A binder for this site has to cover a chemically mixed surface, where aromatic and aliphatic side chains lie among amides, a histidine and acidic groups, mostly on helices. It must bury the nonpolar patches without stranding the polar groups between them. The target is a tetratricopeptide repeat protein from Leptospira, possibly a single domain of it, and the binder is a nanobody. All structures and binding outcomes here are computed by a model rather than measured.

Target sequence: MRKYILLIFLLTTNINSDSLKNREIYTSECSKRNMISCYNLGHMFLYGIDGEKDLINAQKYFTLACNSNIEDACFGLTQMSKDGLGPENDLYKYTDYLSKLCQKGDSNNCGKLGNIFYNGNLVPKDLSKAHEYFKKSCNGGNDLGCAKVKVIQIEINNQQ

Starting nanobody: EVQLVESGGGLVQAGGSLRLFCAASGFTVSLANMAWLRQAPGKRREWVALIFMDGRAFYADSVKDRFTISRDNAKNTVSLQMNSLKPEDTAIYFCARPFFDEVLLWGQGTQVTVSS

The predicted pose of the binder on its target:
């Protein structure tokens, strides 16, 4: 405590010091709405960097970052849920993020979302959703999306 | 397409040094948090080093003061300098963008073998 007081005198509030714990720095930056710092703080809690592991706080800070459209935080929540380290409802955080971009007309993210539901590696396979998102990708001018629509329609027709 | 390609692994005697490289394509490494992970035979994959977008670097306790993570923005690469290597460092080393498509990140890796 006393060492940090002496360093704060030299640095004021805006300068990180080697003697300060990085969790304290990222907590302060996150509270000031730096959402990348919220994401970094989540990593520190997940991996136990500069403190003990804390999966509850990791999930909390990743959620703050994901709600502010930090893509990697949304993916992190989905991956934690898939690994049994977070709430089951977080499984779809990444696909929800991509869905918002797809709704805004980003045909490449529509195609990525189609692939995720088609492959079933990240979330359960869902051919109906894959078909829907590949159609949106195709209609947005993504030729790979158009090819995927045909492949999936054949697979759906074969399922009886 | 996002791709990470690891290189620079090999066989080295205990106490030696090795430098690993990770070439990234499909994204800019300075705009992501980047990591090195490793998997020893019969063990779970563990993180080794992490560099945040702001340039701060962090290390697992087992490699602190021996390993240094850095990035070269001009080459779009991340590297891991490994000094004072021990047989316990023997593993396949993987470059990663944390919480990005795990299939792309866990491709081949690069083998590091440290002999006694």
């Amino acid at each position: 405590m006393r060492k940090y007081i002496l360093l704060i005198f030299l640095l004021t509030t805006n300068i990180n010091s080697d003697s300060l714990k990085n969790r304290e720095i990222y907590t302060s930056e996150c509270s000031k709405r730096n959402m990348i710092s919220c994401y970094n703080l989540g990593h520190m809690f997940l991996y136990g960097i500069d403190g003990e592991k804390d999966l509850i706080n990791a999930q909390k800070y990743f959620t703050l970052a994901c709600n502010s459209n930090i893509e990697d935080a949304c993916f992190g929540l989905t991956q934690m849920s898939k690994d049994g380290l977070g709430p089951e409802n977080d499984l779809y955080k990444y696909t929800d993020y991509l869905s918002k971009l797809c709704q805004k007309g980003d045909s490449n993210n529509c195609g990525k979302l189609g692939n995720i539901f088609y492959n079933g590696n990240l979330v359960p396979k869902d051919l109906s959703k894959a078909h829907e998102y590949f159609k949106k990708s195709c209609n947005g001018g993504n030729d790979l999306g158009c090819a995927k629509v045909k492949v999936i329609q054949i697979e759906i027709n074969n399922q009886q | 397409e996002v791709q990470l390609v690891e290189s620079g692994g090999g066989l080295v005697q205990a106490g030696g040094s090795l430098r690993l490289f990770c070439a990234a394509s499909g994204f800019t490494v300075s705009l992501a948090n980047m990591a090195w992970l490793r998997q020893a035979p019969g063990k779970r994959r563990e993180w080794v080093a992490l560099i945040f977008m702001d340039g701060r670097a962090f290390y697992a306790d087992s490699v602190k003061d021996r390993f240094t993570i850095s990035r070269d923005n001009a080459k779009n690469t991340v590297s891991l300098q490994m000094n004072s290597l021990k047989p316990e460092d023997t593993a396949i080393y993987f470059c990663a963008r944390p919480f990005f498509d795990e299939v792309l990140l866990w491709g081949q890796g690069t083998q590091v073998t440290v002999s006694s």

Residues are numbered sequentially along each chain, not by an antibody convention. In the starting complex, the nanobody's N33 in CDR1 hydrogen-bonds to target N40, and framework W47 rests on target I49. CDR2 supplies F52, M53, D54, R56 and F58, while CDR3 supplies R97, P98 and F99. This design is the initial lead, and each new design is made from whichever one leads at the time.

The first design carries F52W in CDR2, and its predicted affinity falls far behind that of the current lead. Binder F52 lies against target Y26, N40, H43 and M44, whereas the tryptophan variant has no reliable binding pose. The larger indole probably does not fit the space that a phenyl ring fills.

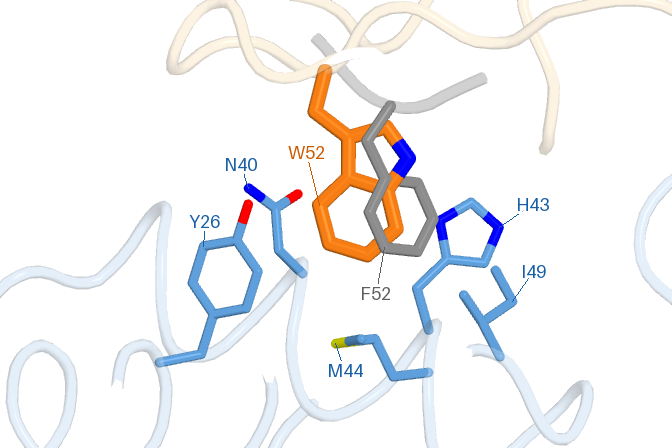
F52W beside target Y26, N40, H43 and M44, with the old side chain gray, the new one orange and target residues blue. Each close-up shows one of several predicted models, with close polar atoms joined by dashes; the description keeps to bonds found in a majority of the models.

With F52K, the complex is predicted to bind much less tightly than the current lead. Again the model finds no convincing pose. Lysine offers no flat face to target Y26 and M44, and its charge is probably costly to bury there.

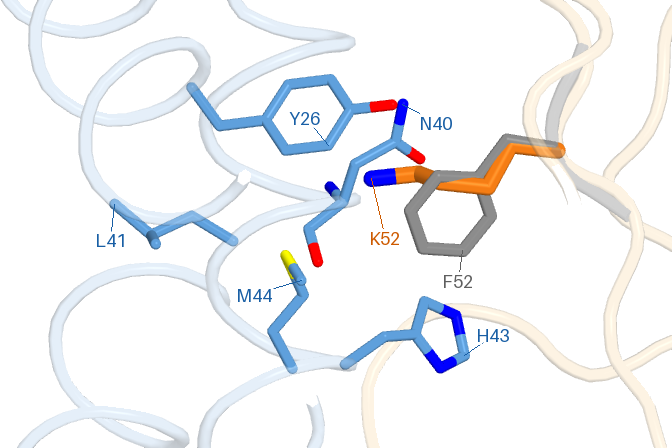
F52K, overlaid on the earlier design's pose, with target Y26, N40, H43 and M44.

Combining F58I in CDR2 with R97Q and F100I in CDR3 presumably makes the binder far inferior in the model. In the lead, F58 covers target N22, M44 and I49, R97 forms a salt bridge with target D72, and F100 grazes target D72 and F75. The variant has no dependable pose, and the loss cannot be assigned to any one mutation.

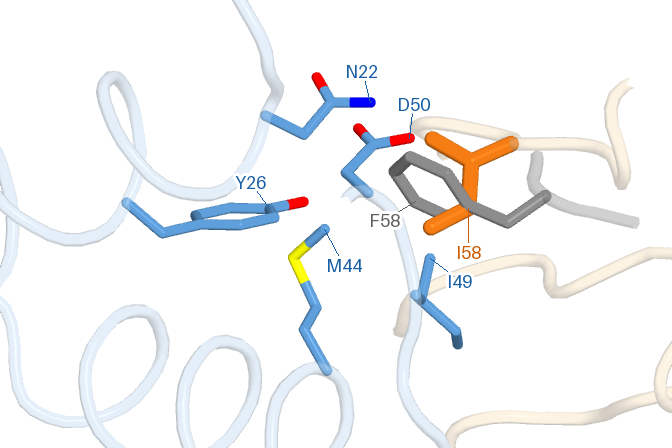
F58I with target N22, M44 and I49.

Variant F52L behaves computationally as a weaker binder. Leucine keeps the contacts with target Y26 and N40 but loses H43 and M44, and a new contact between binder L50 and target Y47 does not compensate. A nonpolar side chain can evidently hold the pose, but the full reach of the phenyl ring appears to matter.

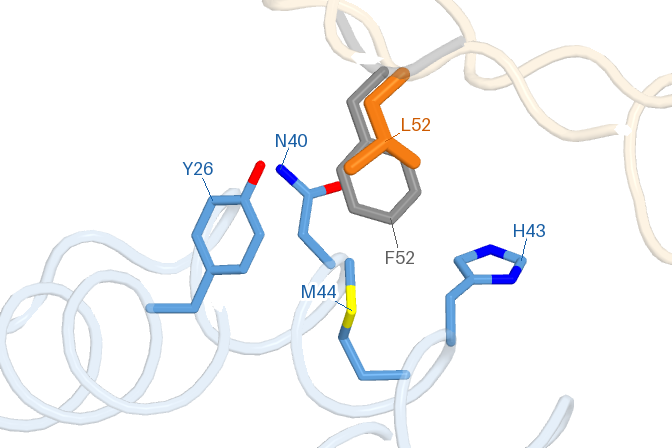
F52L with target Y26, N40, H43 and M44.

The predicted affinity of the CDR2 variant D54Y comes out behind the current lead. Binder D54 hydrogen-bonds to target Y26, while the tyrosine makes no lasting contact with the target. A short carboxylate is a good partner for a phenolic hydroxyl, and losing that pairing likely explains the decline.

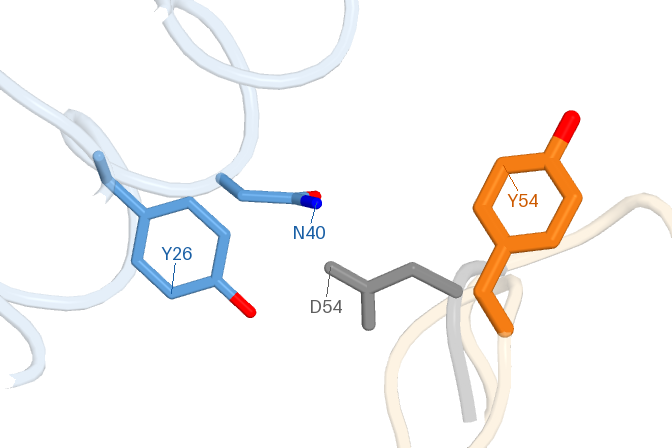
D54Y with target Y26 and N40.

The complex formed by N33S, a CDR1 mutation, is expected to be much less tight than the lead's. The hydrogen bond from binder N33 to target N40 gives way to an unresolved pose. Serine is also polar, but it may be too short to replace an amide that can both donate and accept at that distance.

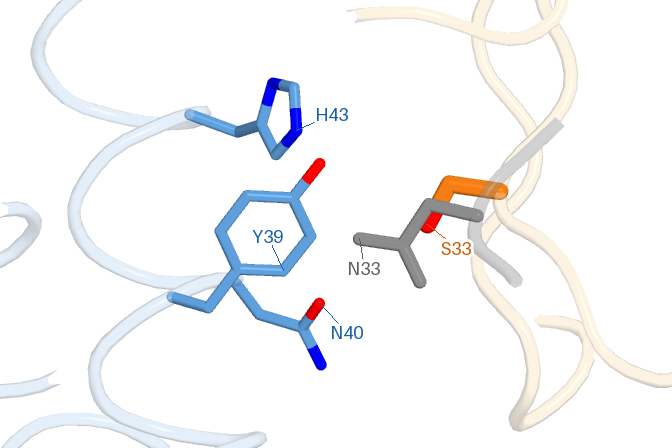
N33S with target Y39, N40 and H43.

In predicted binding, F52H with the CDR3 mutations P98I and F100T is far inferior to the current lead. No credible pose remains. The design puts a smaller, polar ring at 52, removes the proline that rests on target H43, and shrinks the peripheral F100. The sensitivity of position 52 makes it a suspect, but the effects are not separated.

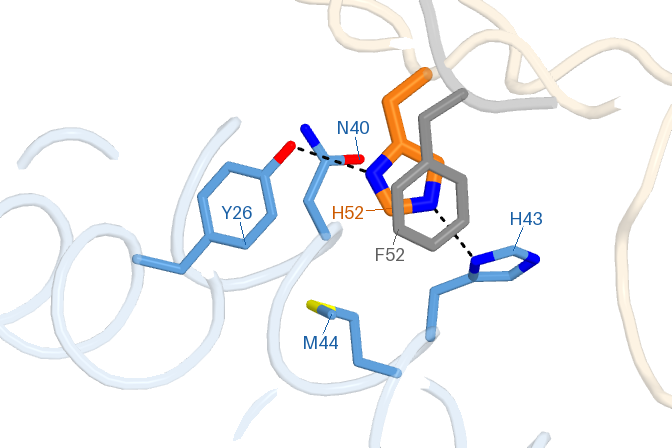
F52H with target Y26, N40, H43 and M44.

Variant D101K, in CDR3, is modelled as an improved binder and becomes the current lead. The aspartate only brushes target F75, whereas lysine lies against F75 and Y94, and binder F99 gains contact with target D72. The gain comes despite the like charge of target K112 nearby. Plausibly, the longer chain adds packing while the charge reversal relieves repulsion from the target's acidic E71 and D72.

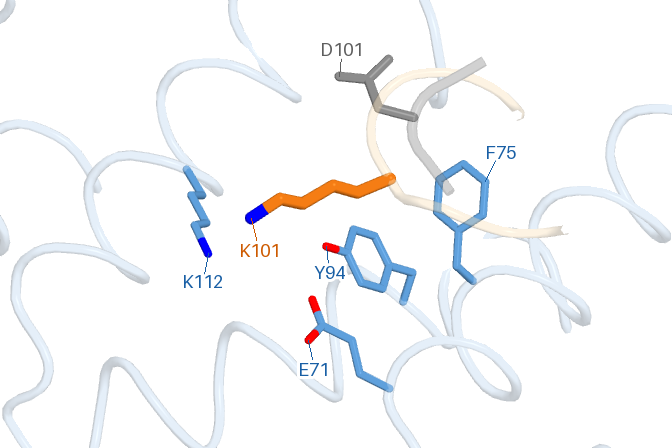
D101K with target E71, F75, Y94 and K112.

For D54G, R56M and R97Y together, computed affinity comes out far behind the current lead. The mutations remove the hydrogen-bonding side chains that binder D54 and R56 offer target Y26, along with the salt bridge from R97 to target D72. No trustworthy pose is found, and the individual costs remain unknown.

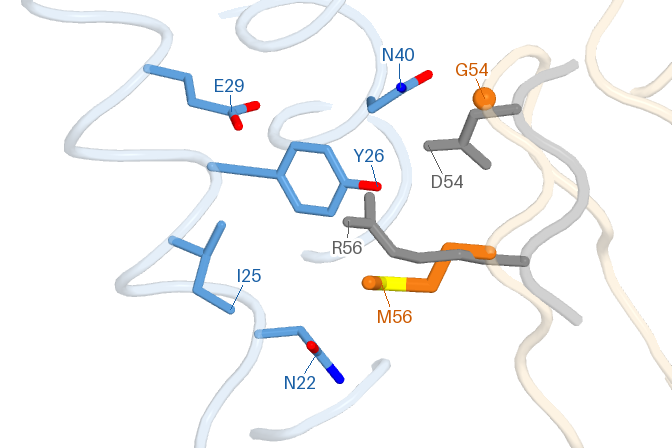
R56M and D54G with target N22, I25, Y26 and E29.

The R56K complex is predicted to bind about as tightly as the current lead, which is retained. Arginine at this CDR2 position both hydrogen-bonds to and lies against target Y26, while lysine only skims N22 and Y26. Binder K101 also loses contact with target F75. These particular contacts therefore seem dispensable, at least while 56 stays positively charged.

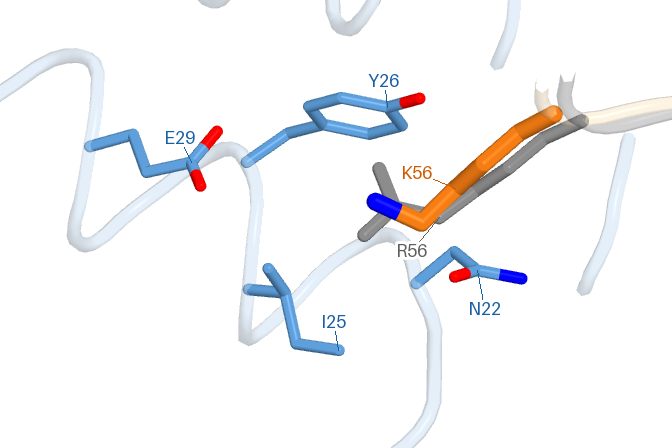
R56K with target N22, I25, Y26 and E29.

F52Q presumably leaves the binder far inferior to the current lead in predicted binding, and it yields no settled pose. Glutamine could in principle hydrogen-bond to target N40 or H43, but a flexible amide seems a poor substitute for a ring against Y26 and M44.

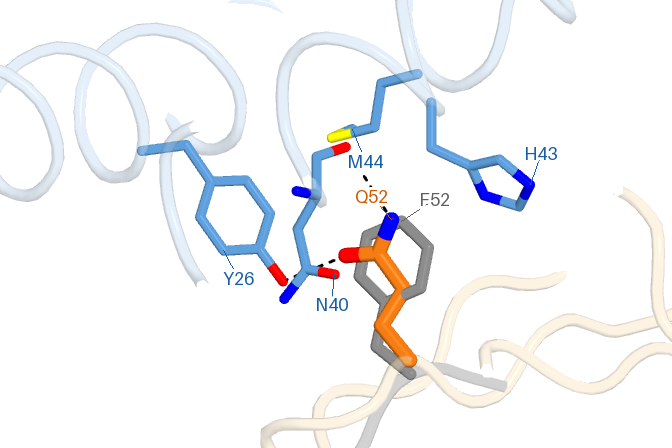
F52Q with target Y26, N40, H43 and M44.

The design carrying F52G, D54L and R56L behaves in the model as a severely compromised binder. It strips the ring from 52 and makes both hydrogen-bonding partners of target Y26 nonpolar. The lack of a reliable pose is consistent with the single mutations at 52 and 54, though it isolates neither.

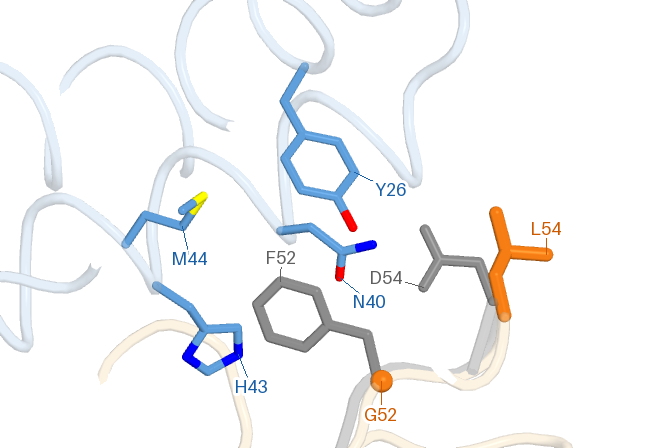
D54L and F52G, overlaid on the earlier design's pose, with target Y26, N40, H43 and M44.

With N33D, R56Y and L104R, expected affinity lands far below the current lead's. Binder N33 loses its amide donor beside target N40, position 56 loses its charge near target Y26, and CDR3 gains a charge where L104 lightly touches target Q79. The model cannot place this variant with confidence, and any of the changes could be responsible.

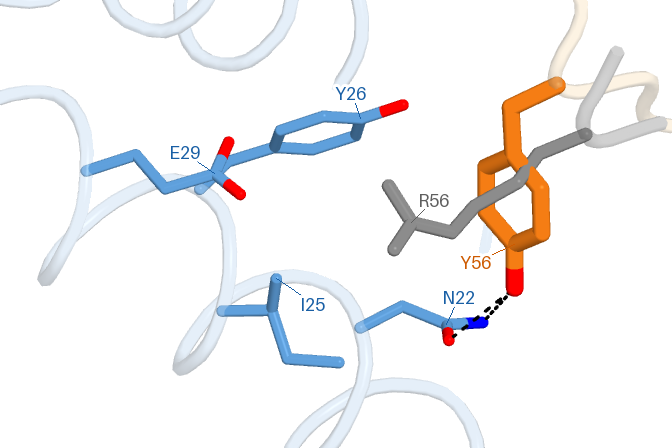
R56Y with target N22, I25, Y26 and E29.

The complex carrying F52D, R56V and K101F is predicted to bind far less tightly than the current lead. It has no well-defined pose. A carboxylate replaces the ring against target Y26 and M44, valine shortens 56, and the lysine beside target F75 and Y94 is gone. The change at 52 could be enough, so little can be concluded about phenylalanine at 101.

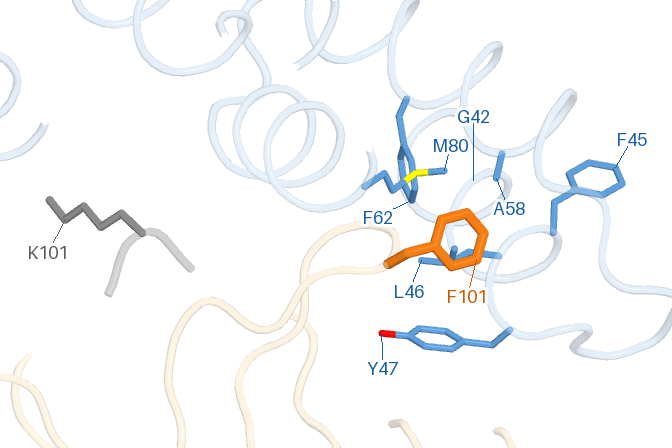
K101F, overlaid on the earlier design's pose, with target F45, L46, Y47, F62 and M80.

V103I, in CDR3, leaves predicted binding on par with the current lead and is not carried forward. Neither valine nor isoleucine makes a persistent target contact, so the extra carbon probably has nothing to act on.

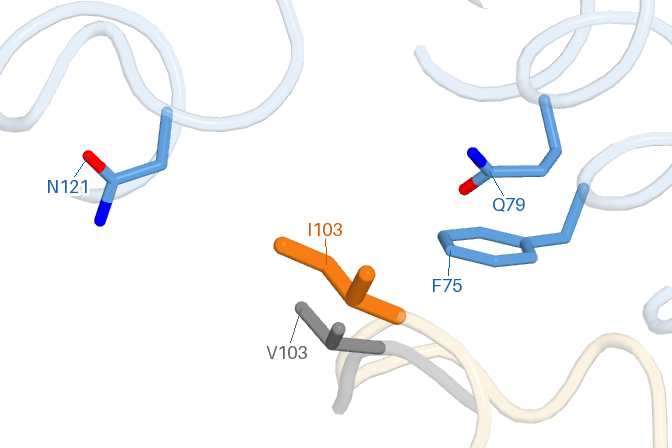
V103I with target F75, Q79 and N121.

Variant F99Y is computed to be a much weaker binder. In the lead, this CDR3 phenylalanine sits among target Y39, H43, L46, F62, D72 and G76. With tyrosine the pose shifts, the ring contacts L46, F75 and G76, and binder K101 moves away from target K112. The pocket probably cannot accommodate the added hydroxyl in the original orientation.

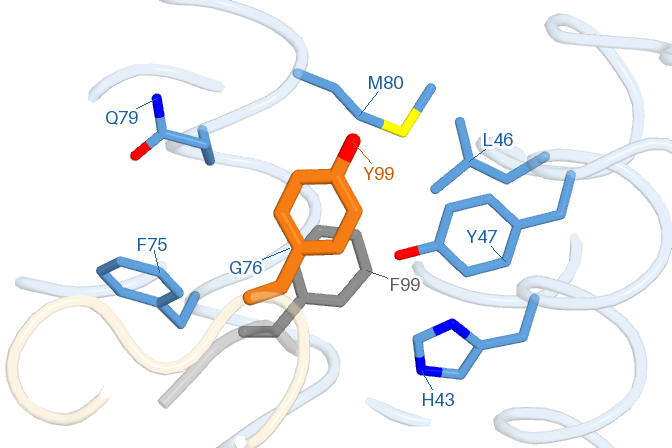
F99Y with target H43, L46, F75 and G76.

The predicted affinity of F99A comes out about even with the current lead, which stays in place. Alanine touches only target F75, but binder N33 now hydrogen-bonds to and rests on target H43, and binder F100 reaches target L46. Binder K101 draws away from target F75 and K112. Neighboring residues may thus make up for the missing ring, suggesting that this pocket tolerates a vacancy better than an added hydroxyl.

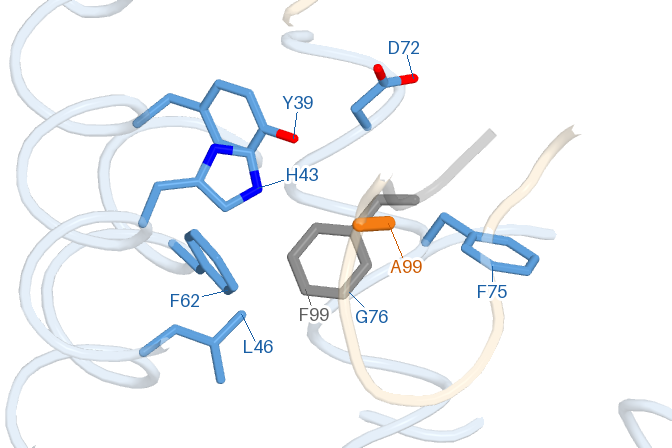
F99A with target Y39, H43, L46, F62 and F75.

With L50I and R56K in CDR2 and R97P in CDR3, the complex is predicted to bind more tightly, and the design becomes the current lead. Binder I50 lightly touches target Y47 as well as I49, and K56 hydrogen-bonds to target N22 instead of Y26. P97 makes no steady target contact, but binder K101 takes over the salt bridge to target D72 and is no longer close to K112. Binder F99 leaves D72 and gains target F75 and Q79. Proline may favor a CDR3 shape that permits this exchange. R56K alone was neutral, however, and no variant isolates the other two mutations, so the credit belongs to the combination.

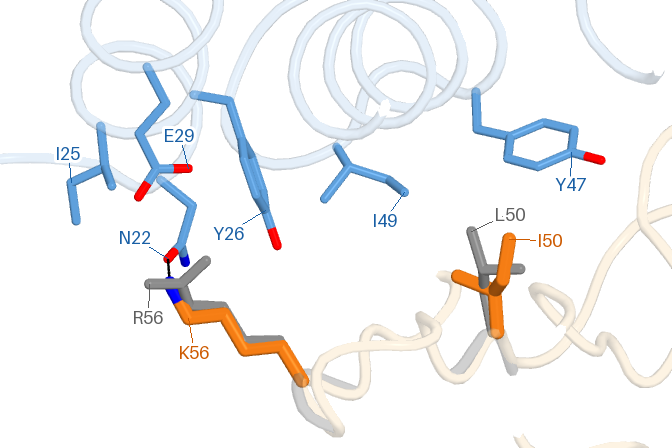
R56K and L50I with target N22, Y26, Y47 and I49.

The best design overall carries L50I, R56K, R97P and D101K. It is predicted to bind far better than the starting nanobody, with moderate confidence in the modelled interface.

Its sequence is: EVQLVESGGGLVQAGGSLRLFCAASGFTVSLANMAWLRQAPGKRREWVAIIFMDGKAFYADSVKDRFTISRDNAKNTVSLQMNSLKPEDTAIYFCAPPFFKEVLLWGQGTQVTVSS

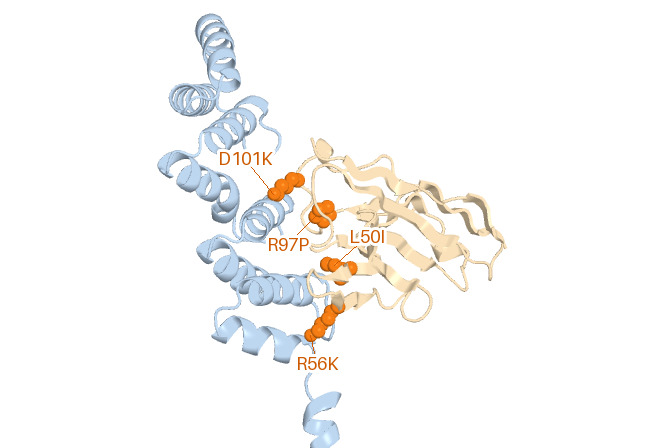
The whole final complex, with the target pale blue, the binder pale orange and side chains that differ from the start as orange spheres.

The predictions favor phenylalanine at binder position 52, against target Y26, N40, H43 and M44; the larger, aliphatic, polar and charged single replacements all fare worse. They also favor short hydrogen-bonding groups around it, with asparagine at 33 for target N40 and aspartate at 54 for target Y26. Position 56 accepts arginine or lysine. Binder W47, M53, F58 and P98 supply further nonpolar contact, with target I49, I36, M44 and H43 respectively, although none is tested alone.

In CDR3, the predictions favor lysine over aspartate at 101, near target D72 and F75. The salt bridge to D72 can come from there rather than from 97. Phenylalanine at 99 fills the pocket around target L46 and F62, though alanine does about as well in the one background tested. The changes to avoid, by these predictions, are replacing F52, shortening N33 to serine, putting tyrosine at 54 and adding a hydroxyl to F99.